# Nanobody variants against a GIY-YIG domain-containing protein

The starting design was a 120-residue nanobody that sat across strands, neighbouring helices and loops of its target, a GIY-YIG domain-containing protein.

Target sequence: MGERAASHPNGCRVGLLMYYAYLLLCADGSLYAGYTDELLKRLSNHNAGHGAKYTKGRLPVSLVYWEAFETKSQAMRRECAIKKLKRAEKLALIREKEADN

Starting nanobody: QVQLQESGGGLVQPGGSLRLSCAASGFTLSFDNMSWVRQAPGEGREWVSSIFGDRGFTYYADSVKGRFTIARDNVKNTLYLLMDSLKSDDTAVYYCARAALIEDRYAFSWGQGTQVTVSS

Predicted starting complex, target first:
């Protein structure tokens, strides 16, 4: 258990598991929303063509947004909410995350 | 203008090593998701490795894991790919890529590529 779990994209540490809602930028410029409990493994799977049908035809993909949650339900609800956003709203999330960094 | 320029490619024997560099200008690398992608003749693009976040989290394609290392030098604003134990299957043009906001659109920026040739 290292630093605050909410600020880490990797949920592999001993103790509290973290869940992630995220956005990928695909090679064709489209955005893909997902959730996972193993962010780095999921990203590798997407880029290897084993992540999802949508991303397989649009490789490579790049992580452009993520949020960490303590429960699966929280991450899944956030993923669902992100999927409903218009493209401009998704871009606003990405810009806000870049500004916070 | 955002620019990415790869260098460090060349001809090398199997088992050899190379270090690729990607010099970035027009932006600061420190928080961007950066990737190496390669393309062999007659093949589609194949993702190799990526680095993201201010702490530099890295991940790799299975085909290069344990042999390649992606690294970032934020002072020099340069992305690296350290390539060890090279095989003939690693022959390709290697591109560095950035996912970023370009003219109000999120898109990839690509360099021109650097040729790596592994032949006996």
């Amino acid at each position: 258990m290292g630093e605050r779990a909410a600020s880490h994209p990797n949920g592999c540490r001993v103790g509290l598991l973290m869940y992630y809602a995220y956005l990928l930028l695909c090679a064709d410029g489209s955005l893909y929303a997902g959730y996972t409990d193993e962010l780095l493994k999921r990203l590798s799977n997407h880029n290897a063509g084993h992540g999802a049908k949508y991303t397989k035809g649009r490789l490579p993909v790049s992580l452009v947004y993520w949020e960490a949650f303590e429960t699966k339900s929280q991450a899944m609800r956030r993923e669902c909410a992100i999927k409903k956003l218009k493209r401009a709203e998704k871009l606003a999330l990405i810009r806000e995350k870049e500004a916070d960094n | 203008q955002v620019q990415l320029q790869e260098s460090g490619g060349g001809l090398v024997q199997p088992g050899g090593s190379l270090r690729l560099s990607c010099a970035a200008s027009g932006f600061t690398l420190s928080f961007d998701n950066m990737s190496w992608v390669r393309q062999a003749p007659g093949e589609g693009r194949e993702w190799v490795s990526s680095i993201f976040g201010d702490r530099g989290f890295t991940y790799y394609a299975d085909s290069v894991k344990g042999r390649f290392t992606i690294a970032r030098d934020n002072v020099k604003n340069t992305l690296y790919l350290l390539m060890d134990s090279l095989k003939s299957d690693d022959t390709a043009v290697y591109y560095c890529a950035r996912a970023a906001l370009i003219e109000d659109r999120y898109a990839f920026s690509w360099g021109q590529g650097t040729q790596v040739t592994v032949s006996s």

Every structure and binding outcome here was computed, and none was measured. Numbering is sequential along each chain, without an antibody scheme.

In CDR1, binder N33 hydrogen-bonded to the backbone of target L63. Binder F52 and Y59 in CDR2 lay against target L40 and L43. In CDR3, F108 covered target L25, A27 and P60 through S62, while Y106 hydrogen-bonded to target E98. The framework also took part, with V37 and W110 against target P60. Each round was compared with the best design so far, called the reference.

## The L63 strand and its surroundings

In round 1, N33Q was expected to weaken the complex with the target greatly. The short amide of binder N33 had reached the backbone of target L63. Glutamine carries the same group one carbon further out, which may have spoiled the fit, but the variant had no reliable placement in which to check this. The start remained the reference.

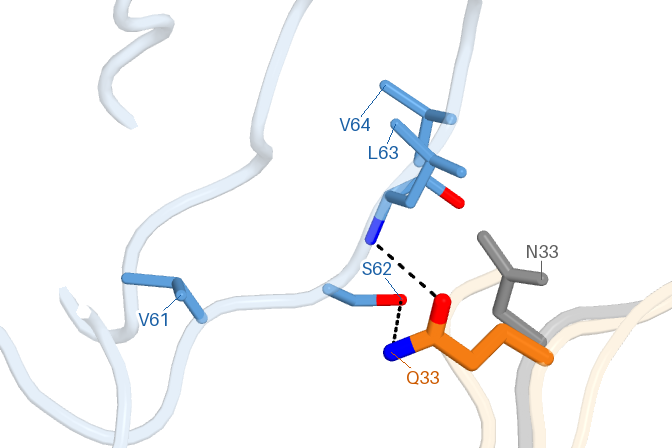
Binder edit N33Q, with the old side chain in gray, the new one in orange, and target V61, S62, L63 and V64 in blue. In every panel, a dashed line is a polar contact in that particular model; only those that persist from model to model count as bonds in the text.

The takeaway for T58S/D104S in round 2 was that predicted binding held about steady. Binder position 58 only grazed target L40 with either side chain. Binder D104 had brushed target L91 and R95, and serine still brushed L91. Small polar residues seemed tolerable at these margins, and the reference was left as it was.

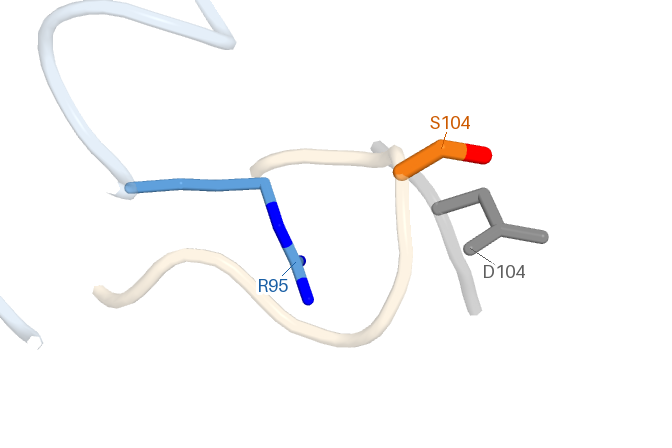
Binder edit D104S beside target R95.

The Y59V/F108M variant of round 3, set against the reference, was a weaker predicted binder. It gave up the ring lying on target L40, L43 and S44 as well as the ring covering target L25, A27 and P60 through S62. Either loss of flat surface could have been responsible, and the variant could not be placed with confidence. Neither edit was kept.

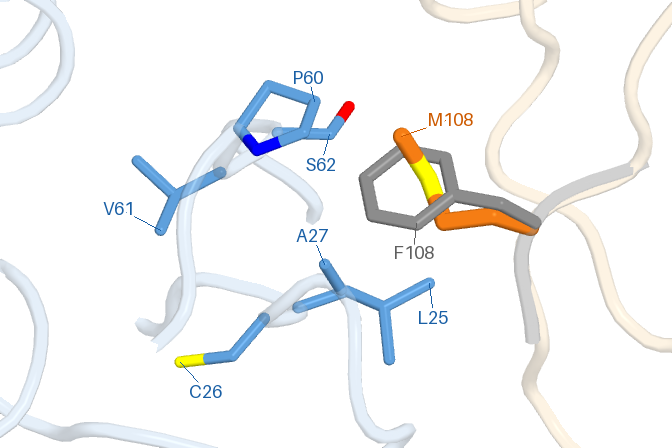
Binder edit F108M among target L25, C26, A27, P60, V61 and S62.

In round 4, N33G/L101I appeared detrimental to modelled binding and was dropped. Glycine has no side chain to bond with the backbone of target L63, and isoleucine changed the branching of a residue that had rested on target R95. No dependable arrangement emerged, so the cost could not be assigned to either edit.

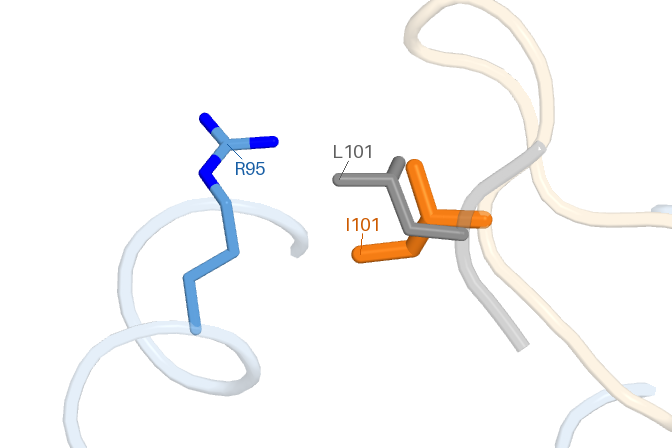
Binder edit L101I next to target R95.

Relative to the reference, N33R in round 5 sharply weakened the predicted association. A long, charged side chain replaced the amide that had bonded to the backbone of target L63, and the binder's position became uncertain. Together with N33Q, this suggested that longer side chains fit poorly against this strand. Asparagine stayed.

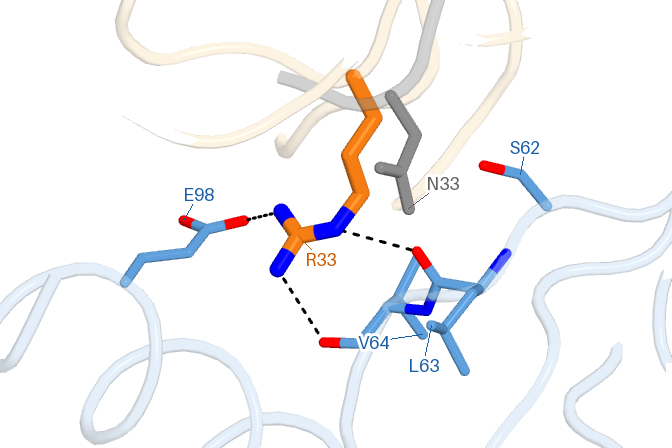
Binder edit N33R with target S62, L63, V64 and E98.

## CDR3 and the helix carrying R95

In round 6, T58L/D104H was expected to weaken the complex and was set aside. Both binder positions had made only glancing contact, T58 with target L40 and D104 with target L91 and R95. Since serines had been tolerated, added bulk at one or both was a plausible cause, though there was no trustworthy structure to show it.

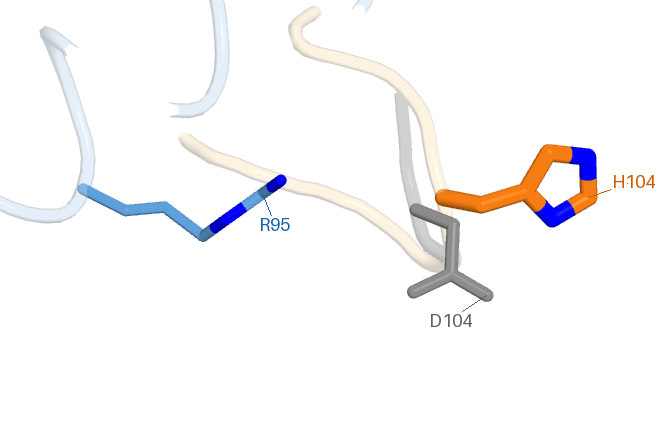
Binder edit D104H beside target R95.

The takeaway for L101F/Y106N in round 7 was that computed binding deteriorated. Binder Y106 had lain against target L25, V64 and I94 while hydrogen-bonding to E98, and asparagine was probably too short to do both jobs. The new phenylalanine, replacing a leucine that touched target R95, might also have contributed. The variant found no convincing placement and was discarded.

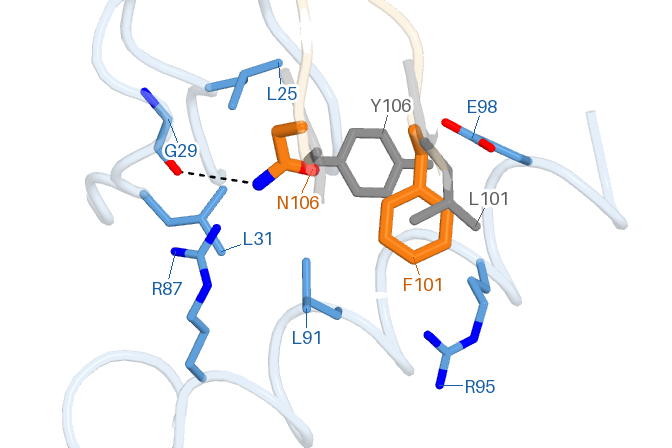
Binder edits L101F/Y106N with target residues including L25, L91, R95 and E98.

The L101R variant of round 8, set against the reference, was a stronger predicted binder. Leucine had simply rested on target R95. Arginine preserved that contact and added a salt bridge to target E98, which apparently outweighed the cost of bringing a positive charge near R95. L101R was carried forward in the new reference.

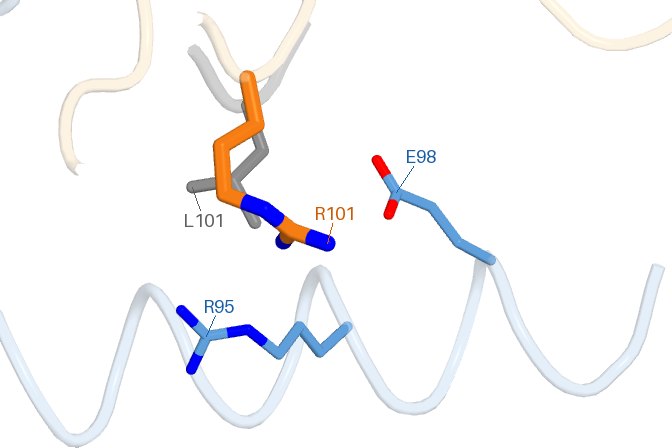
Binder edit L101R with target R95 and E98.

## The aromatic contacts

In round 9, F52W/F108W appeared highly beneficial to predicted binding. Binder W52 retained the contacts with target L40, L43 and L63, extended to W66, and hydrogen-bonded to the L63 backbone. Binder W108 covered much the same patch as phenylalanine, with hydrogen bonding modelled to the backbone at target L25, C26 and P60. Tryptophan offers a broader ring and an NH donor, which likely suited hydrophobic patches edged by exposed backbone.

The binder also shifted. Its W47 moved from target S44 to A48, its Y59 gained packing and a hydrogen bond with target N47, and its R101 drew away from the charge of target R95. Both edits entered the reference, with their separate shares unresolved.

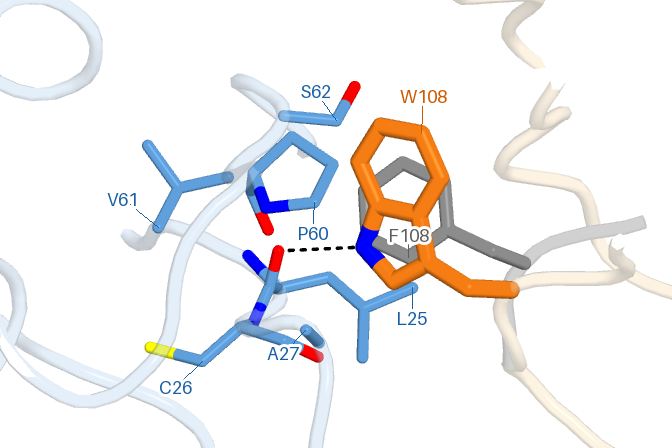
Binder edit F108W among target L25, C26, A27, P60, V61 and S62.

Relative to the reference, F31R in round 10 greatly weakened the modelled association. Binder F31 had by now been lying against target V64, whereas arginine merely skimmed the target's terminal N101. The binder moved, its N33 left target S62, and its W52 lost the bond to the target L63 backbone. The phenylalanine may have helped seat the whole interface, and it was retained.

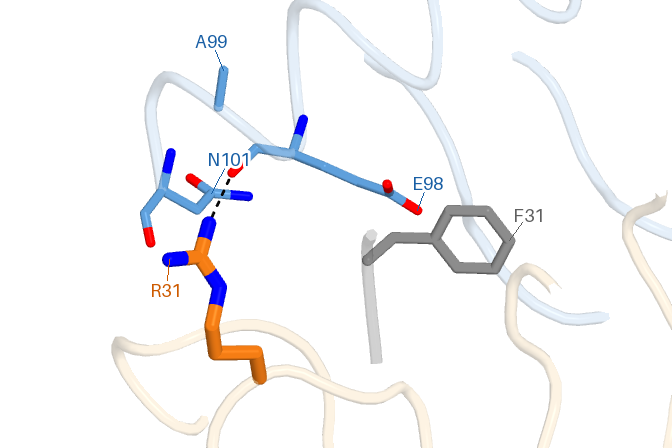
Binder edit F31R near target E98, A99 and N101, with the old binder laid onto the new pose.

In round 11, N33Q/Y106F was expected to weaken the complex severely. Binder F106 still lay on target L25, L91 and I94, but lacked the hydroxyl that had bonded to E98. Binder Q33 kept contact with target S62 and gained a bond to the V61 backbone, while binder R101 again approached the charge of target R95. The missing hydroxyl may have mattered, but N33Q alone had already been very costly on the starting design. Neither edit was adopted.

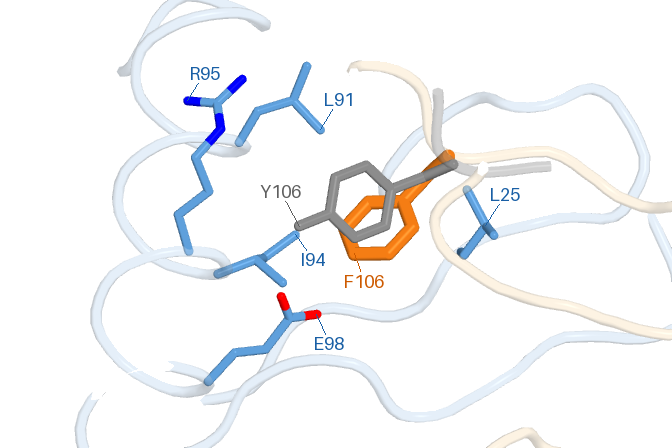
Binder edit Y106F with target L25, L91, I94, R95 and E98.

## The charged edge of the interface

The takeaway for A100G/R105D in round 12 was that predicted binding improved. Neither original residue had held a consistent contact with the target. Binder D105 now formed a salt bridge with target R87, and G100 lightly touched target L25, although binder R101 sat close to the charge of target R95. The charge reversal was the more obvious explanation, but glycine could have helped the loop adjust. The pair joined the reference.

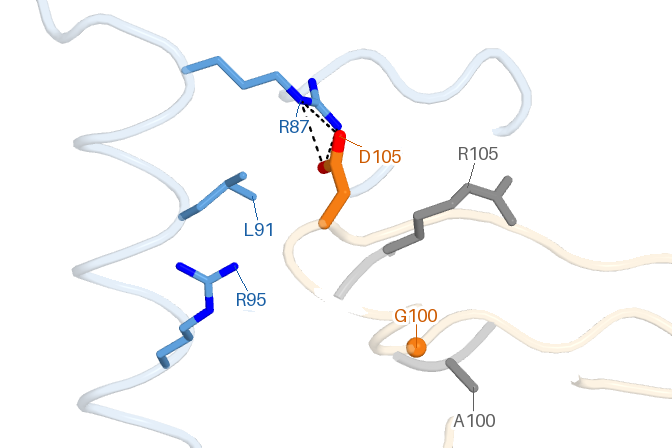
Binder edits A100G/R105D with target R87, L91 and R95.

The W52R/R101N variant of round 13, set against the reference, was a far weaker predicted binder and was rejected. Binder R52 touched only target L63, giving up L40, L43, W66 and the backbone hydrogen bond. Asparagine at binder position 101 made no lasting contact, and binder Y59 lost its hold on target N47. A charged side chain probably suited the hydrophobic patch poorly, though its effect was not isolated.

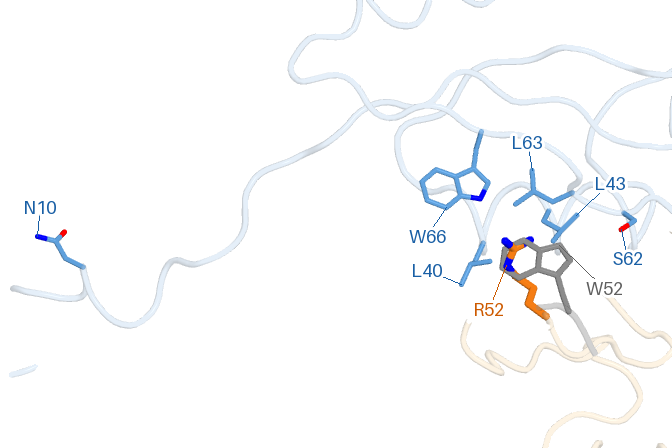
Binder edit W52R with target residues including L40, L43, L63 and W66.

In round 14, A99N/R101N appeared strongly detrimental to computed binding. Binder N99 gained a hydrogen bond to target S62, which alanine had only grazed, while binder N101 scarcely reached target E98. Elsewhere, binder D105 lost its salt bridge to target R87, and W108 lost its bond to the target L25 backbone. The local gain seemed to come with a disturbance of the rest of CDR3, and the reference stood.

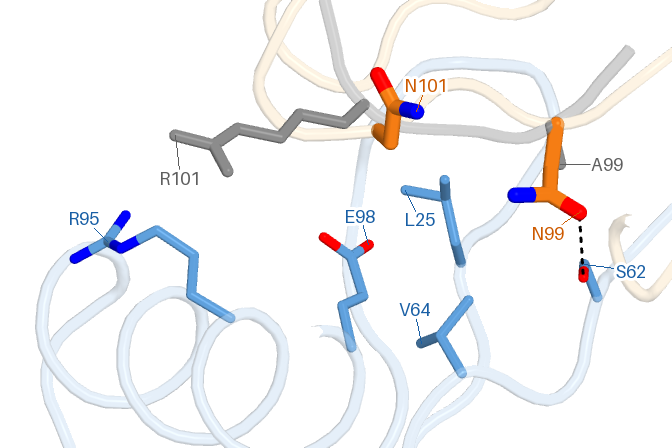
Binder edits A99N/R101N with target L25, S62, V64, R95 and E98.

Relative to the reference, F57S/R101E in round 15 greatly weakened the predicted association. Binder E101 formed a salt bridge with target R95 but lay near target E98, trading one like-charge pairing for another. Serine gave up most of the contact that binder F57 had made with target L40. Binder W52 also came away from target L43, and Y59 lost its bond to target N47, so a loosened CDR2 may have shared the blame. Both edits were dropped.

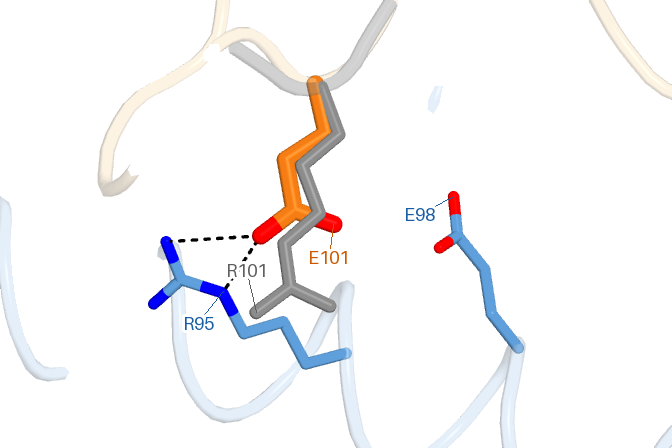
Binder edit R101E with target R95 and E98.

## Around the P60 loop

In round 16, S35I/R101K was expected to weaken the complex substantially. Binder I35 pressed on target P60, which serine had hardly met, and K101 kept the positive charge but only brushed target R95 and E98. Binder N33 lost target S62, and binder Y59 exchanged target N47 for L40. The larger isoleucine may have displaced its neighbours, or lysine may have substituted poorly for arginine. The reference was unchanged.

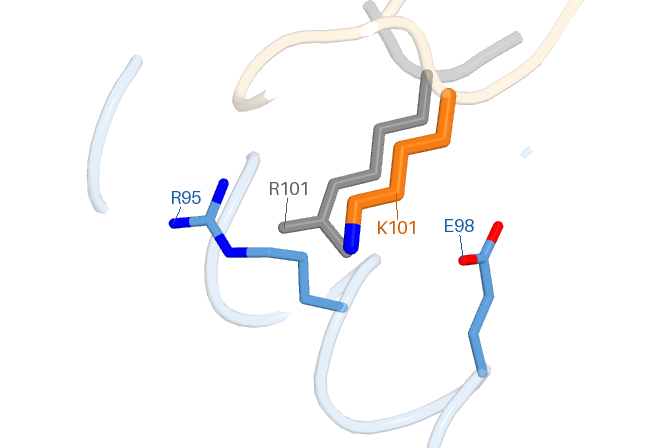
Binder edit R101K with target R95 and E98.

The takeaway for W108L in round 17 was that predicted binding deteriorated sharply. Leucine reached only target A27 and P60, losing L25, V61, S62 and the backbone hydrogen bonding. The bonds from binder N33 to target S62 and from binder Y59 to target N47 also disappeared. This single edit pointed to W108 as an anchor, and the tryptophan stayed.

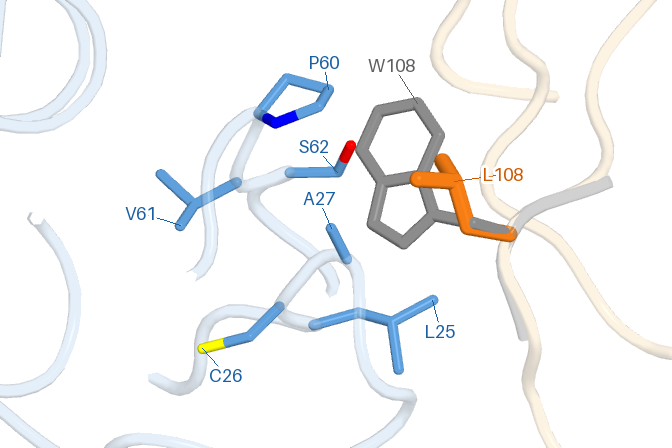
Binder edit W108L among target L25, C26, A27, P60, V61 and S62.

## The whole interface

The best design overall was the reference from round 12, carrying F52W/A100G/L101R/R105D/F108W. It was predicted to bind far better than the start, and its interface was modelled with confidence.

Final sequence: QVQLQESGGGLVQPGGSLRLSCAASGFTLSFDNMSWVRQAPGEGREWVSSIWGDRGFTYYADSVKGRFTIARDNVKNTLYLLMDSLKSDDTAVYYCARAGRIEDDYAWSWGQGTQVTVSS

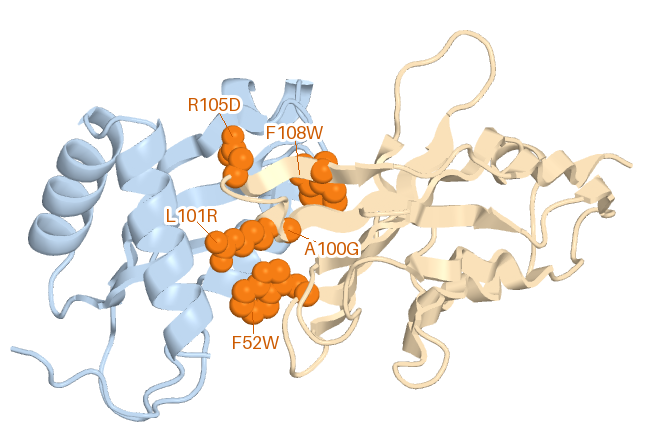
The final complex, with the target in pale blue, the binder in pale orange, and side chains that differ from the start as orange spheres.

The predictions favored tryptophans at binder positions 52 and 108, where broad rings covered the target patches around L63 and P60 and bonded to backbone. Supporting them were binder F31, the short amide of N33 at target S62, and tyrosines at 59 and 106 that combined packing with hydrogen bonds to target N47 and E98.

At the charged edge, the predictions favored aspartate at binder position 105 facing target R87, tested only together with G100, and arginine at 101. The final contacts did not explain the preference for arginine, since its salt bridge to target E98 was no longer evident and every replacement of it came with another edit.

They disfavored longer side chains at binder position 33, arginine at 31, leucine at 108, and the combinations that stripped rings from 52, 57, 59 or 106 or added bulk at 58 and 104. A new hydrogen bond or salt bridge was often not enough when established contacts were lost elsewhere.